# Antibody Fv variants against the Coxiella burnetii IS110 family transposase

The site on the IS110 family transposase of Coxiella burnetii posed a mixed chemical problem: nonpolar side chains lay among small hydroxyl groups and flexible basic residues, across helices, strands and loops. A binder had to cover this uneven surface while making up for any water it stripped from polar groups.

Target sequence: MDPPLKDGVIMRQHRISIFKKRRRSMKDIKILGVDIAKDVFQLCGIDEWGEVIYTRRVKRAQYVSTVASLKVGCVVMEACGGANHWYRTFMGMGIPTQLISPQHVKPYVKSNKNDRNDAQAIAEAASRASMRF

Starting Fv: VH: EVQLVQSGAEVKKPGSSVKVSCKASGGSISNSVISWVRQAPGQGLEWMGGIAPIPGITNYAQKFQGRVTITADESTSTAYMELSSLRSEDTAVYYCARHSVNRSDGSGGDASWGQGTLVTVSS VL: NFMLTQPHSVSESPGKTVTISCTRSSGDIFFLSVYWYQQRPGSAPTTVIYRDPEFPSGVPDRFSGSIDSSSNSASLTISGLKTEDEADYYCQSVEHGSLRFVFGGGTKLTVL

Computed backbone of the complex, before any changes:
């Protein structure tokens, strides 16, 4: 639990006031981690507090349309040959996108080996990258 | 702000085709979805289809699949909608609308409309 | 494959507040933008909300939008109602996983 979220008794009351006056979008995806595969991509979106708020498996043909239909702060994929195509596509659309090295993702991979966990690990690694400098 | 200017009104015979243009100025269409929406007299708004010029994705409403073709020319910032095999019930005002792709910096998500193009299908 | 359901008409007196609902039949509404359009007779639609809670410039502060996850609906609220607000109002959303748009049937607002 992040201390800012936990220490937010006053922030929770302030956020409730802001939320009541001008509803916060609970579906703003700060970082969308994507596990690229041959046919089916796993998507994991986290909010500004690091909570997983969105997960989806999408076919290759629907990947771009799915991302474009969402409010996404940044798309993050592992750097690999296949990812460069999607990077250029999203950047051309004005969707911020980053590639992260597999070595930086590895520490966040959980013991079970499904694609959802890999997409979550990518999102988590990306959320921590700005703190590593 | 992006402005959308459409081609002028047209009168068509049944069985013919019409192609309506929609030129954007003041912004790029590469970060946008351009939709075509029609409104028959006294009726509501009906989505016909749209295009995301990058990477060139098109989608059509099932009702118009096979009759509508939507294209875009990025070099002129112009989108086109062609409707074939016209019938009298295709008489309507045809609008283009631009929806910019959402961005985290708050520069996207807006929507703007063309002025409309009346297409009259009559014998 | 979803529908957006709006009331056919609503009416209210000048100075009062009116709320127009837009209920999505399937799929979560709050992951996707909901747009609201105003259309006066003989005119092209204009955008009054292009994502909760964002507004184009020139839209009066008395217009507001909200999302209610429990009813899977969006609402357009107009306070301080003026006779110039008399128009048709449409909501619009998008199908998950595609760029297919869906419009609500429209609501005629009458200011009495």
């Amino acid at each position: 639990m992040d201390p800012p979220l936990k220490d937010g008794v006053i922030m929770r009351q302030h956020r409730i006031s802001i939320f009541k006056k001008r509803r916060r979008s609970m579906k703003d995806i700060k970082i969308l981690g994507v596990d690229i595969a041959k046919d089916v991509f796993q998507l994991c979106g986290i909010d500004e507090w690091g909570e997983v708020i969105y997960t989806r498996r999408v076919k290759r043909a629907q990947y771009v349309s799915t991302v474009a239909s969402l409010k996404v702060g940044c798309v993050v994929m592992e750097a690999c040959g296949g990812a460069n195509h999607w990077y250029r596509t999203f950047m051309g659309m004005g969707i911020p996108t980053q590639l992260i090295s597999p070595q930086h993702v590895k520490p966040y991979v959980k013991s079970n080996k499904n694609d959802r966990n890999d997409a979550q690990a990518i999102a988590e690694a990306a959320s921590r990258a700005s703190m590593r400098f | 702000e992006v402005q959308l200017v459409q081609s002028g009104a047209e009168v068509k015979k049944p069985g013919s085709s019409v192609k309506v243009s929609c030129k954007a100025s003041g912004g790029s269409i590469s970060n946008s979805v351009i939709s075509w929406v029609r409104q028959a007299p006294g009726q509501g708004l009906e989505w016909m289809g749209g295009i995301a010029p990058i990477p060139g994705i098109t989608n059509y409403a099932q009702k118009f699949q096979g009759r509508v073709t939507i294209t875009a020319d990025e070099s002129t910032s112009t989108a086109y909608m062609e409707l074939s095999s016209l019938r009298s019930e295709d008489t309507a005002v045809y609008y283009c609308a631009r929806h910019s792709v959402n961005r985290s910096d708050g520069s996207g998500g807006d929507a703007s409309w063309g002025q409309g193009t009346l297409v009259t299908v009559s014998s | 494959n979803f529908m957006l359901t709006q009331p056919h008409s609503v009416s209210e007196s000048p100075g009062k507040t009116v709320t127009i609902s837009c209920t999505r039949s399937s799929g979560d509404i709050f992951f996707l933008s909901v747009y609201w359009y105003q259309q006066r007779p003989g005119s092209a639609p204009t955008t009054v909300i292009y994502r909760d809670p964002e507004f184009p410039s020139g839209v009066p502060d008395r217009f507001s939008g909200s999302i209610d996850s429990s009813s899977n609906s969006a609402s357009l609220t107009i306070s301080g109602l003026k006779t110039e607000d008399e128009a048709d109002y449409y909501c619009q959303s998008v199908e998950h996983g595609s760029l297919r748009f869906v419009f609500g049937g429209g609501t005629k607002l009458t200011v009495l």

Residues are numbered sequentially along each chain, not by an antibody scheme. All structures and binding effects here were computed, and none was measured. Each variant was made from the best design so far, called the reference, and compared with it.

## 1. VL L32T

The binder was modified through L32T in CDR-L1, and its predicted affinity fell sharply. VL Leu32 had rested against the target's helical Ser69. The variant could not be placed reliably, so it is only an inference that the shorter, more polar threonine failed to cover that spot. Leucine was retained.

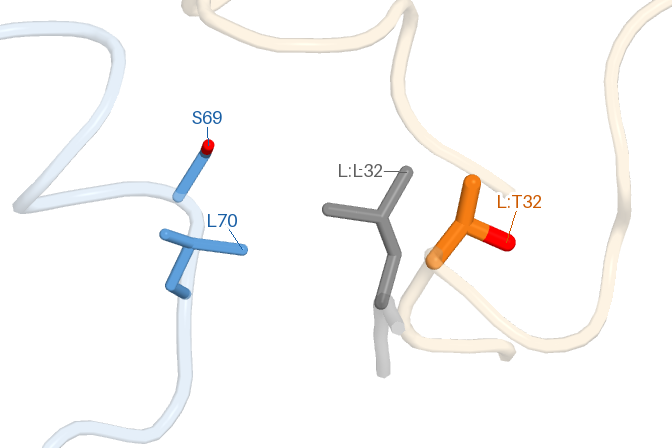
VL L32T laid onto the reference pose, with the old side chain in gray, the new one in orange, and target Ser69 and Leu70 in blue. The close-ups each come from a single predicted structure, whose polar contacts are dashed; the text counts only contacts that most of the models share.

## 2. VH I57H

With I57H in CDR-H2, affinity was expected to stay about level. VH Ile57 had contacted target Val64, whereas histidine only grazed target Ser65. The pose shifted and other VH contacts disappeared at little apparent cost, suggesting that this edge of the interface was tolerant. The reference was unchanged.

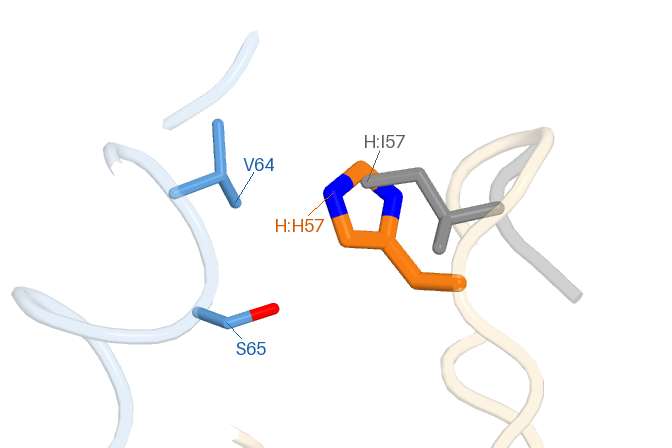
VH I57H with target Val64 and Ser65.

## 3. VL V94H

A CDR-L3 substitution, V94H, greatly weakened modelled binding. VL Val94 had sat against target Ser69, and with histidine no dependable pose emerged. A larger, polar ring may not have fitted where the compact valine met the helix. Valine stayed.

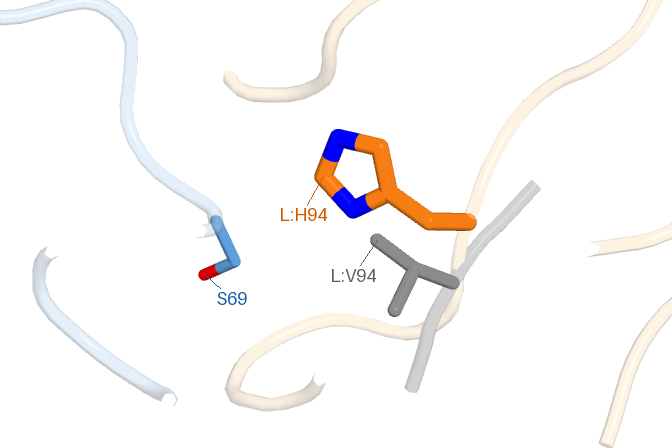
VL V94H with target Ser69.

## 4. VL P53D

The computed verdict on P53D in CDR-L2 was improved binding. VL Pro53 had made no consistent contact, while aspartate lay against target Arg23. The pose moved, bringing VH Asn31 onto target Met93 and VL Asp52 onto target Lys71 at the expense of several CDR-H3 contacts. An acid plausibly suited this arginine-rich stretch, although no salt bridge was seen. This variant became the reference.

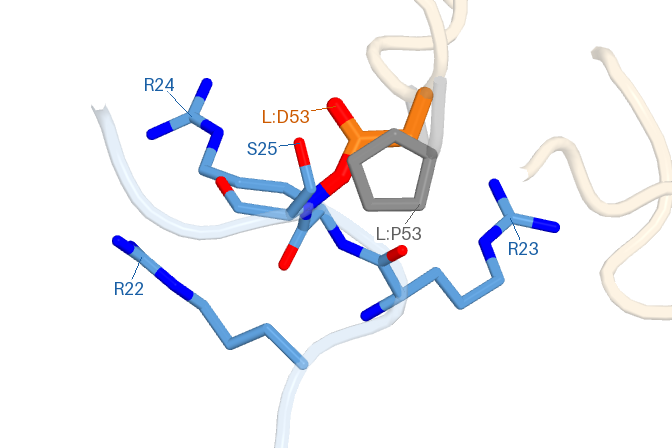
VL P53D with target Arg22, Arg23, Arg24 and Ser25.

## 5. VL G97T

The entry for G97T in CDR-L3 was a large predicted regression from the reference. VL Gly97 had skimmed target Gln62, Ser65, Thr66 and Ser69, and the variant had no reliable placement. The loop probably passed too close to this helix to accept a branched side chain, and glycine was kept.

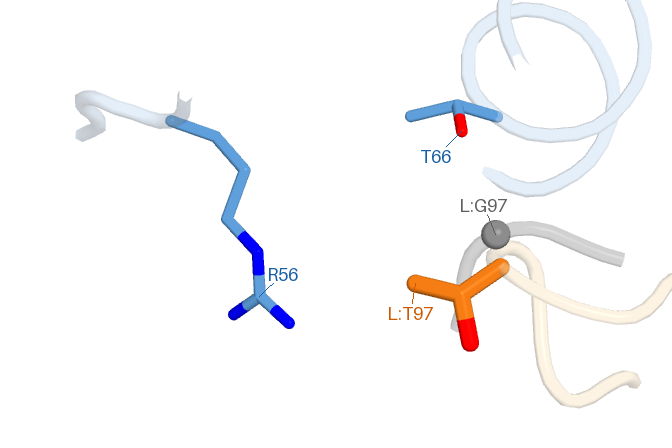
VL G97T laid onto the reference pose, with target Arg56 and Thr66.

## 6. VL F30G

Binding was modelled for F30G in CDR-L1, and the result was a gain over the reference. The backbone at this position kept its hydrogen bond to target Lys71, which needed no ring. Target Lys27 gained a salt bridge with VL Asp28 and packing from VL Phe31, while VL Asp53 left target Arg23. Glycine may have let the loop settle closer. F30G was carried forward.

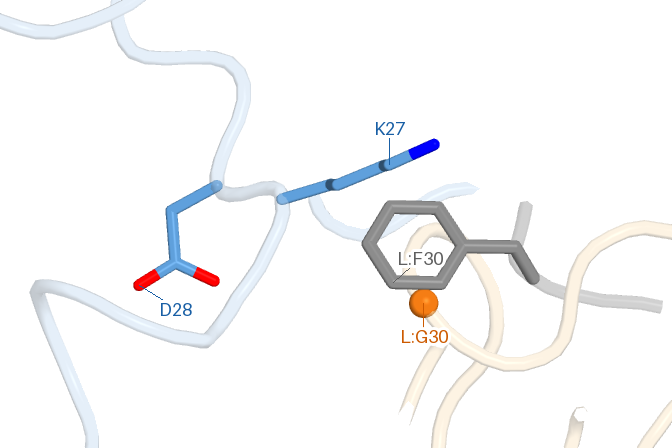
VL F30G with target Lys27 and Asp28.

## 7. VL F31D

Through F31D, CDR-L1 was altered again, and predicted affinity dropped steeply. VL Phe31 had nestled against target Lys27, Ile29, Ile53 and Tyr54, with a main-chain hydrogen bond to the backbone of target Lys71. Aspartate, in a shifted pose, offered only a salt bridge to target Lys27. That charge pair apparently could not replace the nonpolar packing and backbone bond. The reference stood.

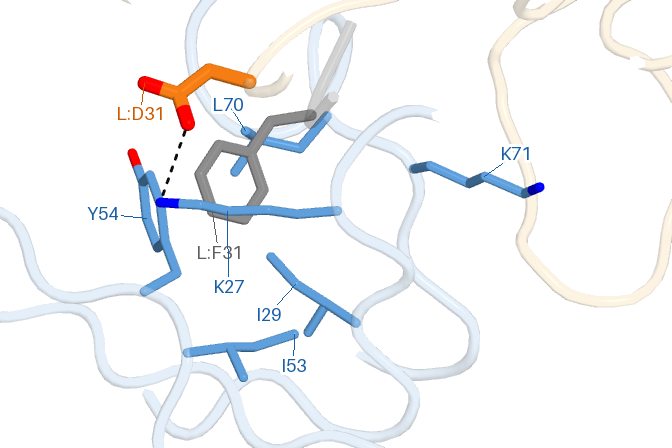
VL F31D with target Lys27, Ile29, Ile53, Tyr54 and Lys71.

## 8. VL F31N

In the case of F31N, affinity was expected to decrease greatly. Of phenylalanine's partners, asparagine kept only target Tyr54. VL Gly30 also lost its bond to target Lys71, and VL Leu32 and Gly97 lost their hold on target Ser69. Since asparagine is neutral, missing hydrophobic bulk seemed a better explanation than charge alone. The substitution was dropped.

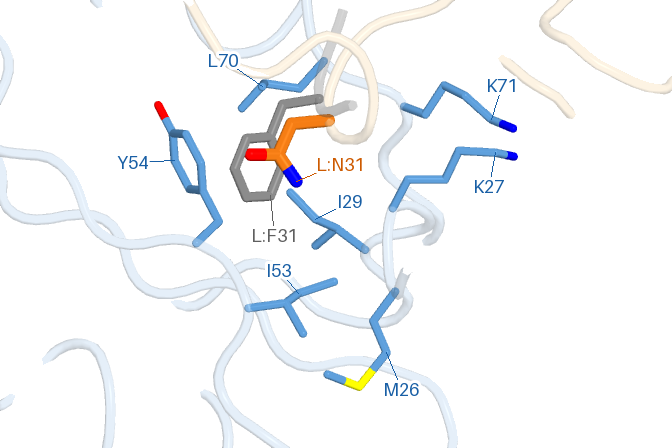
VL F31N with target Lys27, Ile29, Ile53, Tyr54 and Lys71.

## 9. VH V101F

An enlargement in CDR-H3, V101F, strengthened predicted binding. VH Val101 had reached only target Met93, whereas phenylalanine spanned target Ala68 and Met93. VH Arg103 also gained a hydrogen bond to the backbone of target Val72. The ring probably filled nonpolar space between the target's helices. This variant became the reference.

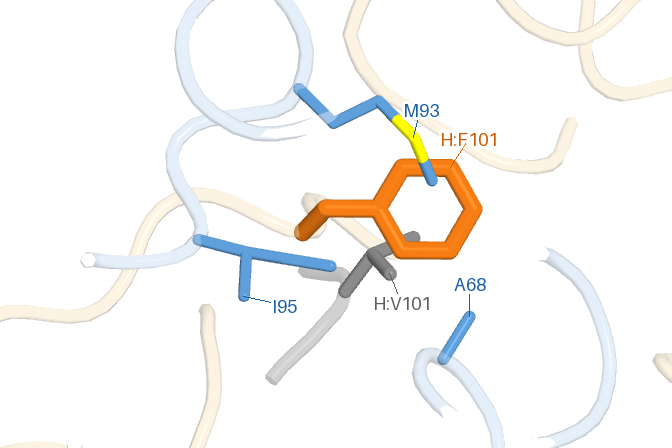
VH V101F with target Ala68, Met93 and Ile95.

## 10. VL F31L

The modelled verdict on F31L in CDR-L1 was essentially unchanged binding. Leucine lost target Ile53 but preserved the contacts with target Lys27, Ile29 and Tyr54 and the backbone bond to target Lys71. Elsewhere, VH Arg103 released target Val72. A sizeable hydrophobic side chain thus seemed sufficient, even without an aromatic ring. The reference kept phenylalanine.

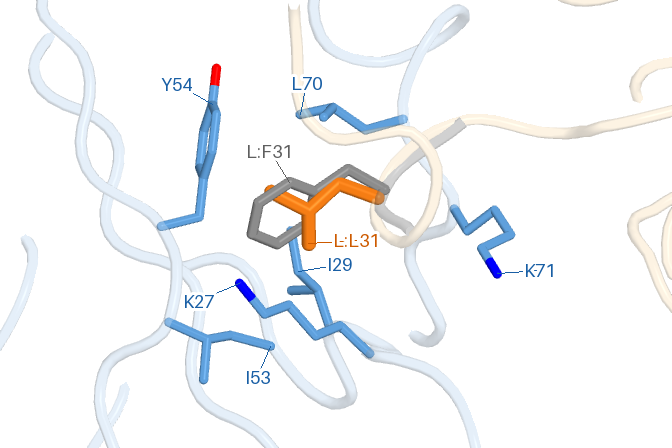
VL F31L with target Lys27, Ile29, Ile53, Tyr54 and Lys71.

## 11. VL F55R

The entry for F55R in CDR-L2 was a predicted improvement on the reference. Neither side chain touched the target consistently, so direct contacts did not explain it. Elsewhere, VH Phe101 reached target Ile95, and VL Ser69 bonded to the backbone of target Ser25. Against that, VH Arg103 lost contacts and VL Asp52 approached the like-charged target Asp28. F55R was carried forward.

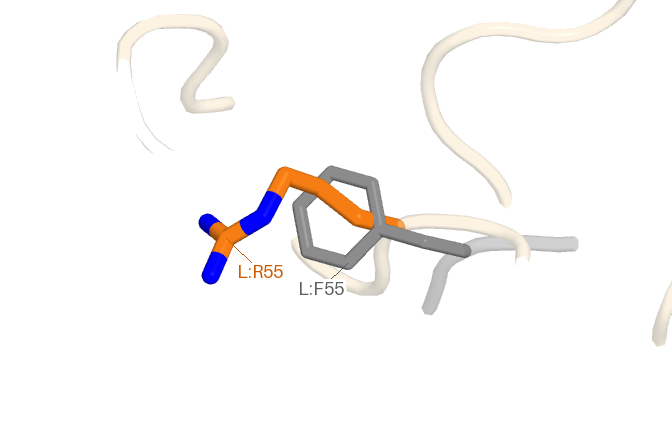
VL F55R, with no target residue near enough to be drawn.

## 12. VH R103K

Binding was computed for R103K in CDR-H3, and the result was near parity with the reference. Arginine and lysine alike only brushed target Gly94 and Pro96, so the swap probably mattered little. New packing of VH Ser104 against target Pro96 and VL Asp52 against target Met26 brought no clear benefit. Arginine stayed.

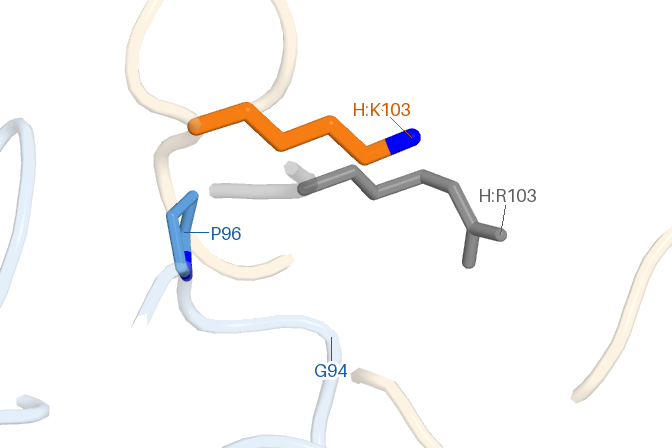
VH R103K with target Gly94 and Pro96.

## 13. VH N31Q

CDR-H1 was modified through N31Q, and predicted affinity held about steady. The longer amide kept asparagine's contact with target Met93 and added target Gly94. That extra touch by a polar group was presumably worth little, and the substitution was not adopted.

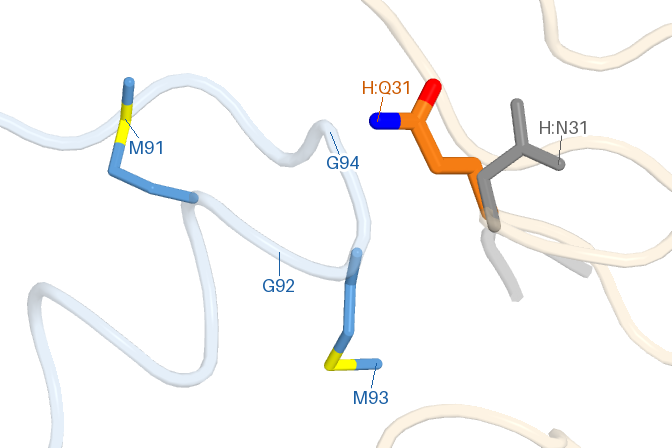
VH N31Q with target Met91, Gly92, Met93 and Gly94.

## 14. VL F31E

With F31E in CDR-L1, affinity was expected to decrease. Glutamate kept target Tyr54 and formed a salt bridge with target Arg56, but lost phenylalanine's other packing and its backbone bond as the pose shifted. The penalty was milder than those of aspartate and asparagine against an earlier reference, perhaps owing to the longer side chain. Phenylalanine was retained.

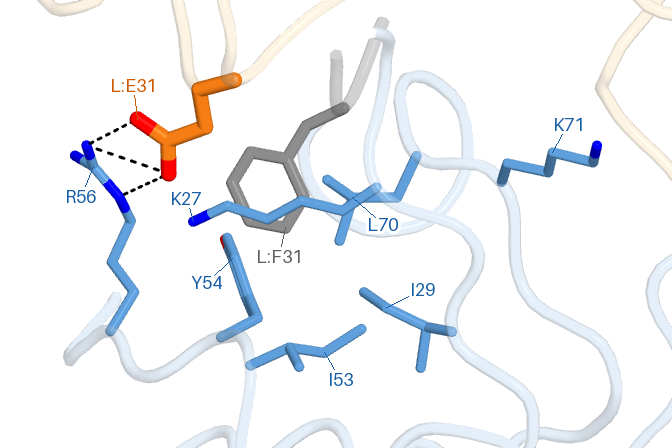
VL F31E with target Lys27, Ile29, Ile53, Tyr54 and Arg56.

## 15. VH S104N

A polar exchange in CDR-H3, S104N, left modelled binding much as it was. Serine had lightly touched target Gly94 and Pro96, and asparagine made no lasting contact. The position appeared peripheral, and the reference stood.

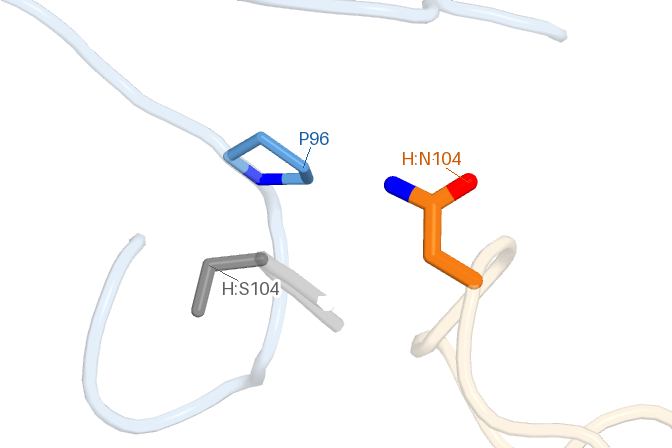
VH S104N with target Pro96, the earlier binder laid onto the variant's pose.

## The overall best design

The highest-ranked design combined VH V101F with VL F30G, P53D and F55R. Its interface was modelled with confidence, and it was predicted to bind far better than the start.

Final Fv: VH: EVQLVQSGAEVKKPGSSVKVSCKASGGSISNSVISWVRQAPGQGLEWMGGIAPIPGITNYAQKFQGRVTITADESTSTAYMELSSLRSEDTAVYYCARHSFNRSDGSGGDASWGQGTLVTVSS VL: NFMLTQPHSVSESPGKTVTISCTRSSGDIGFLSVYWYQQRPGSAPTTVIYRDDERPSGVPDRFSGSIDSSSNSASLTISGLKTEDEADYYCQSVEHGSLRFVFGGGTKLTVL

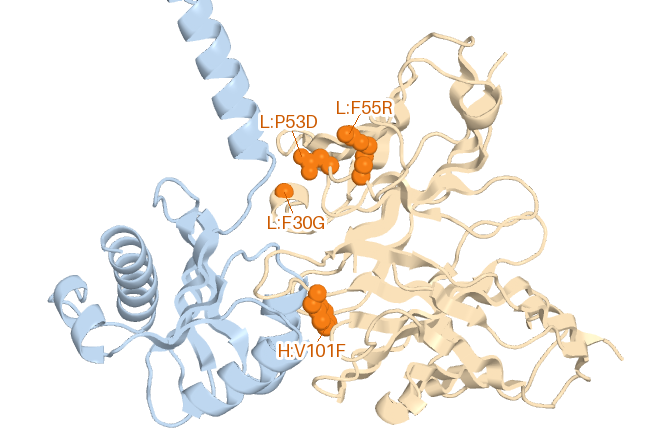
The whole final complex, with the target in pale blue, the binder in pale orange, and side chains that differ from the start as orange spheres.

## What this target wants from a binder

The predictions favored hydrophobic anchors on both chains. VL position 31 needed a large nonpolar side chain, phenylalanine or leucine, against target Lys27, Ile29 and Tyr54, with its backbone bonded to target Lys71. VH position 101 did better with phenylalanine, which in the final model covered target Ala68, Met93 and Ile95, while VH Ile54 and Pro55 also met that methionine.

Around target Ser69, the models preferred a close fit from VL Leu32, Val94 and Gly97. They also favored glycine at VL 30, aspartate at VL 53 and, for unclear reasons, arginine at VL 55. The substitutions tried at VH 31, 57, 103 and 104 made little difference.

The predictions argued against polar or acidic residues at VL 31, even when a salt bridge formed, against a shorter polar residue at VL 32, and against larger, more polar side chains at VL 94 and 97.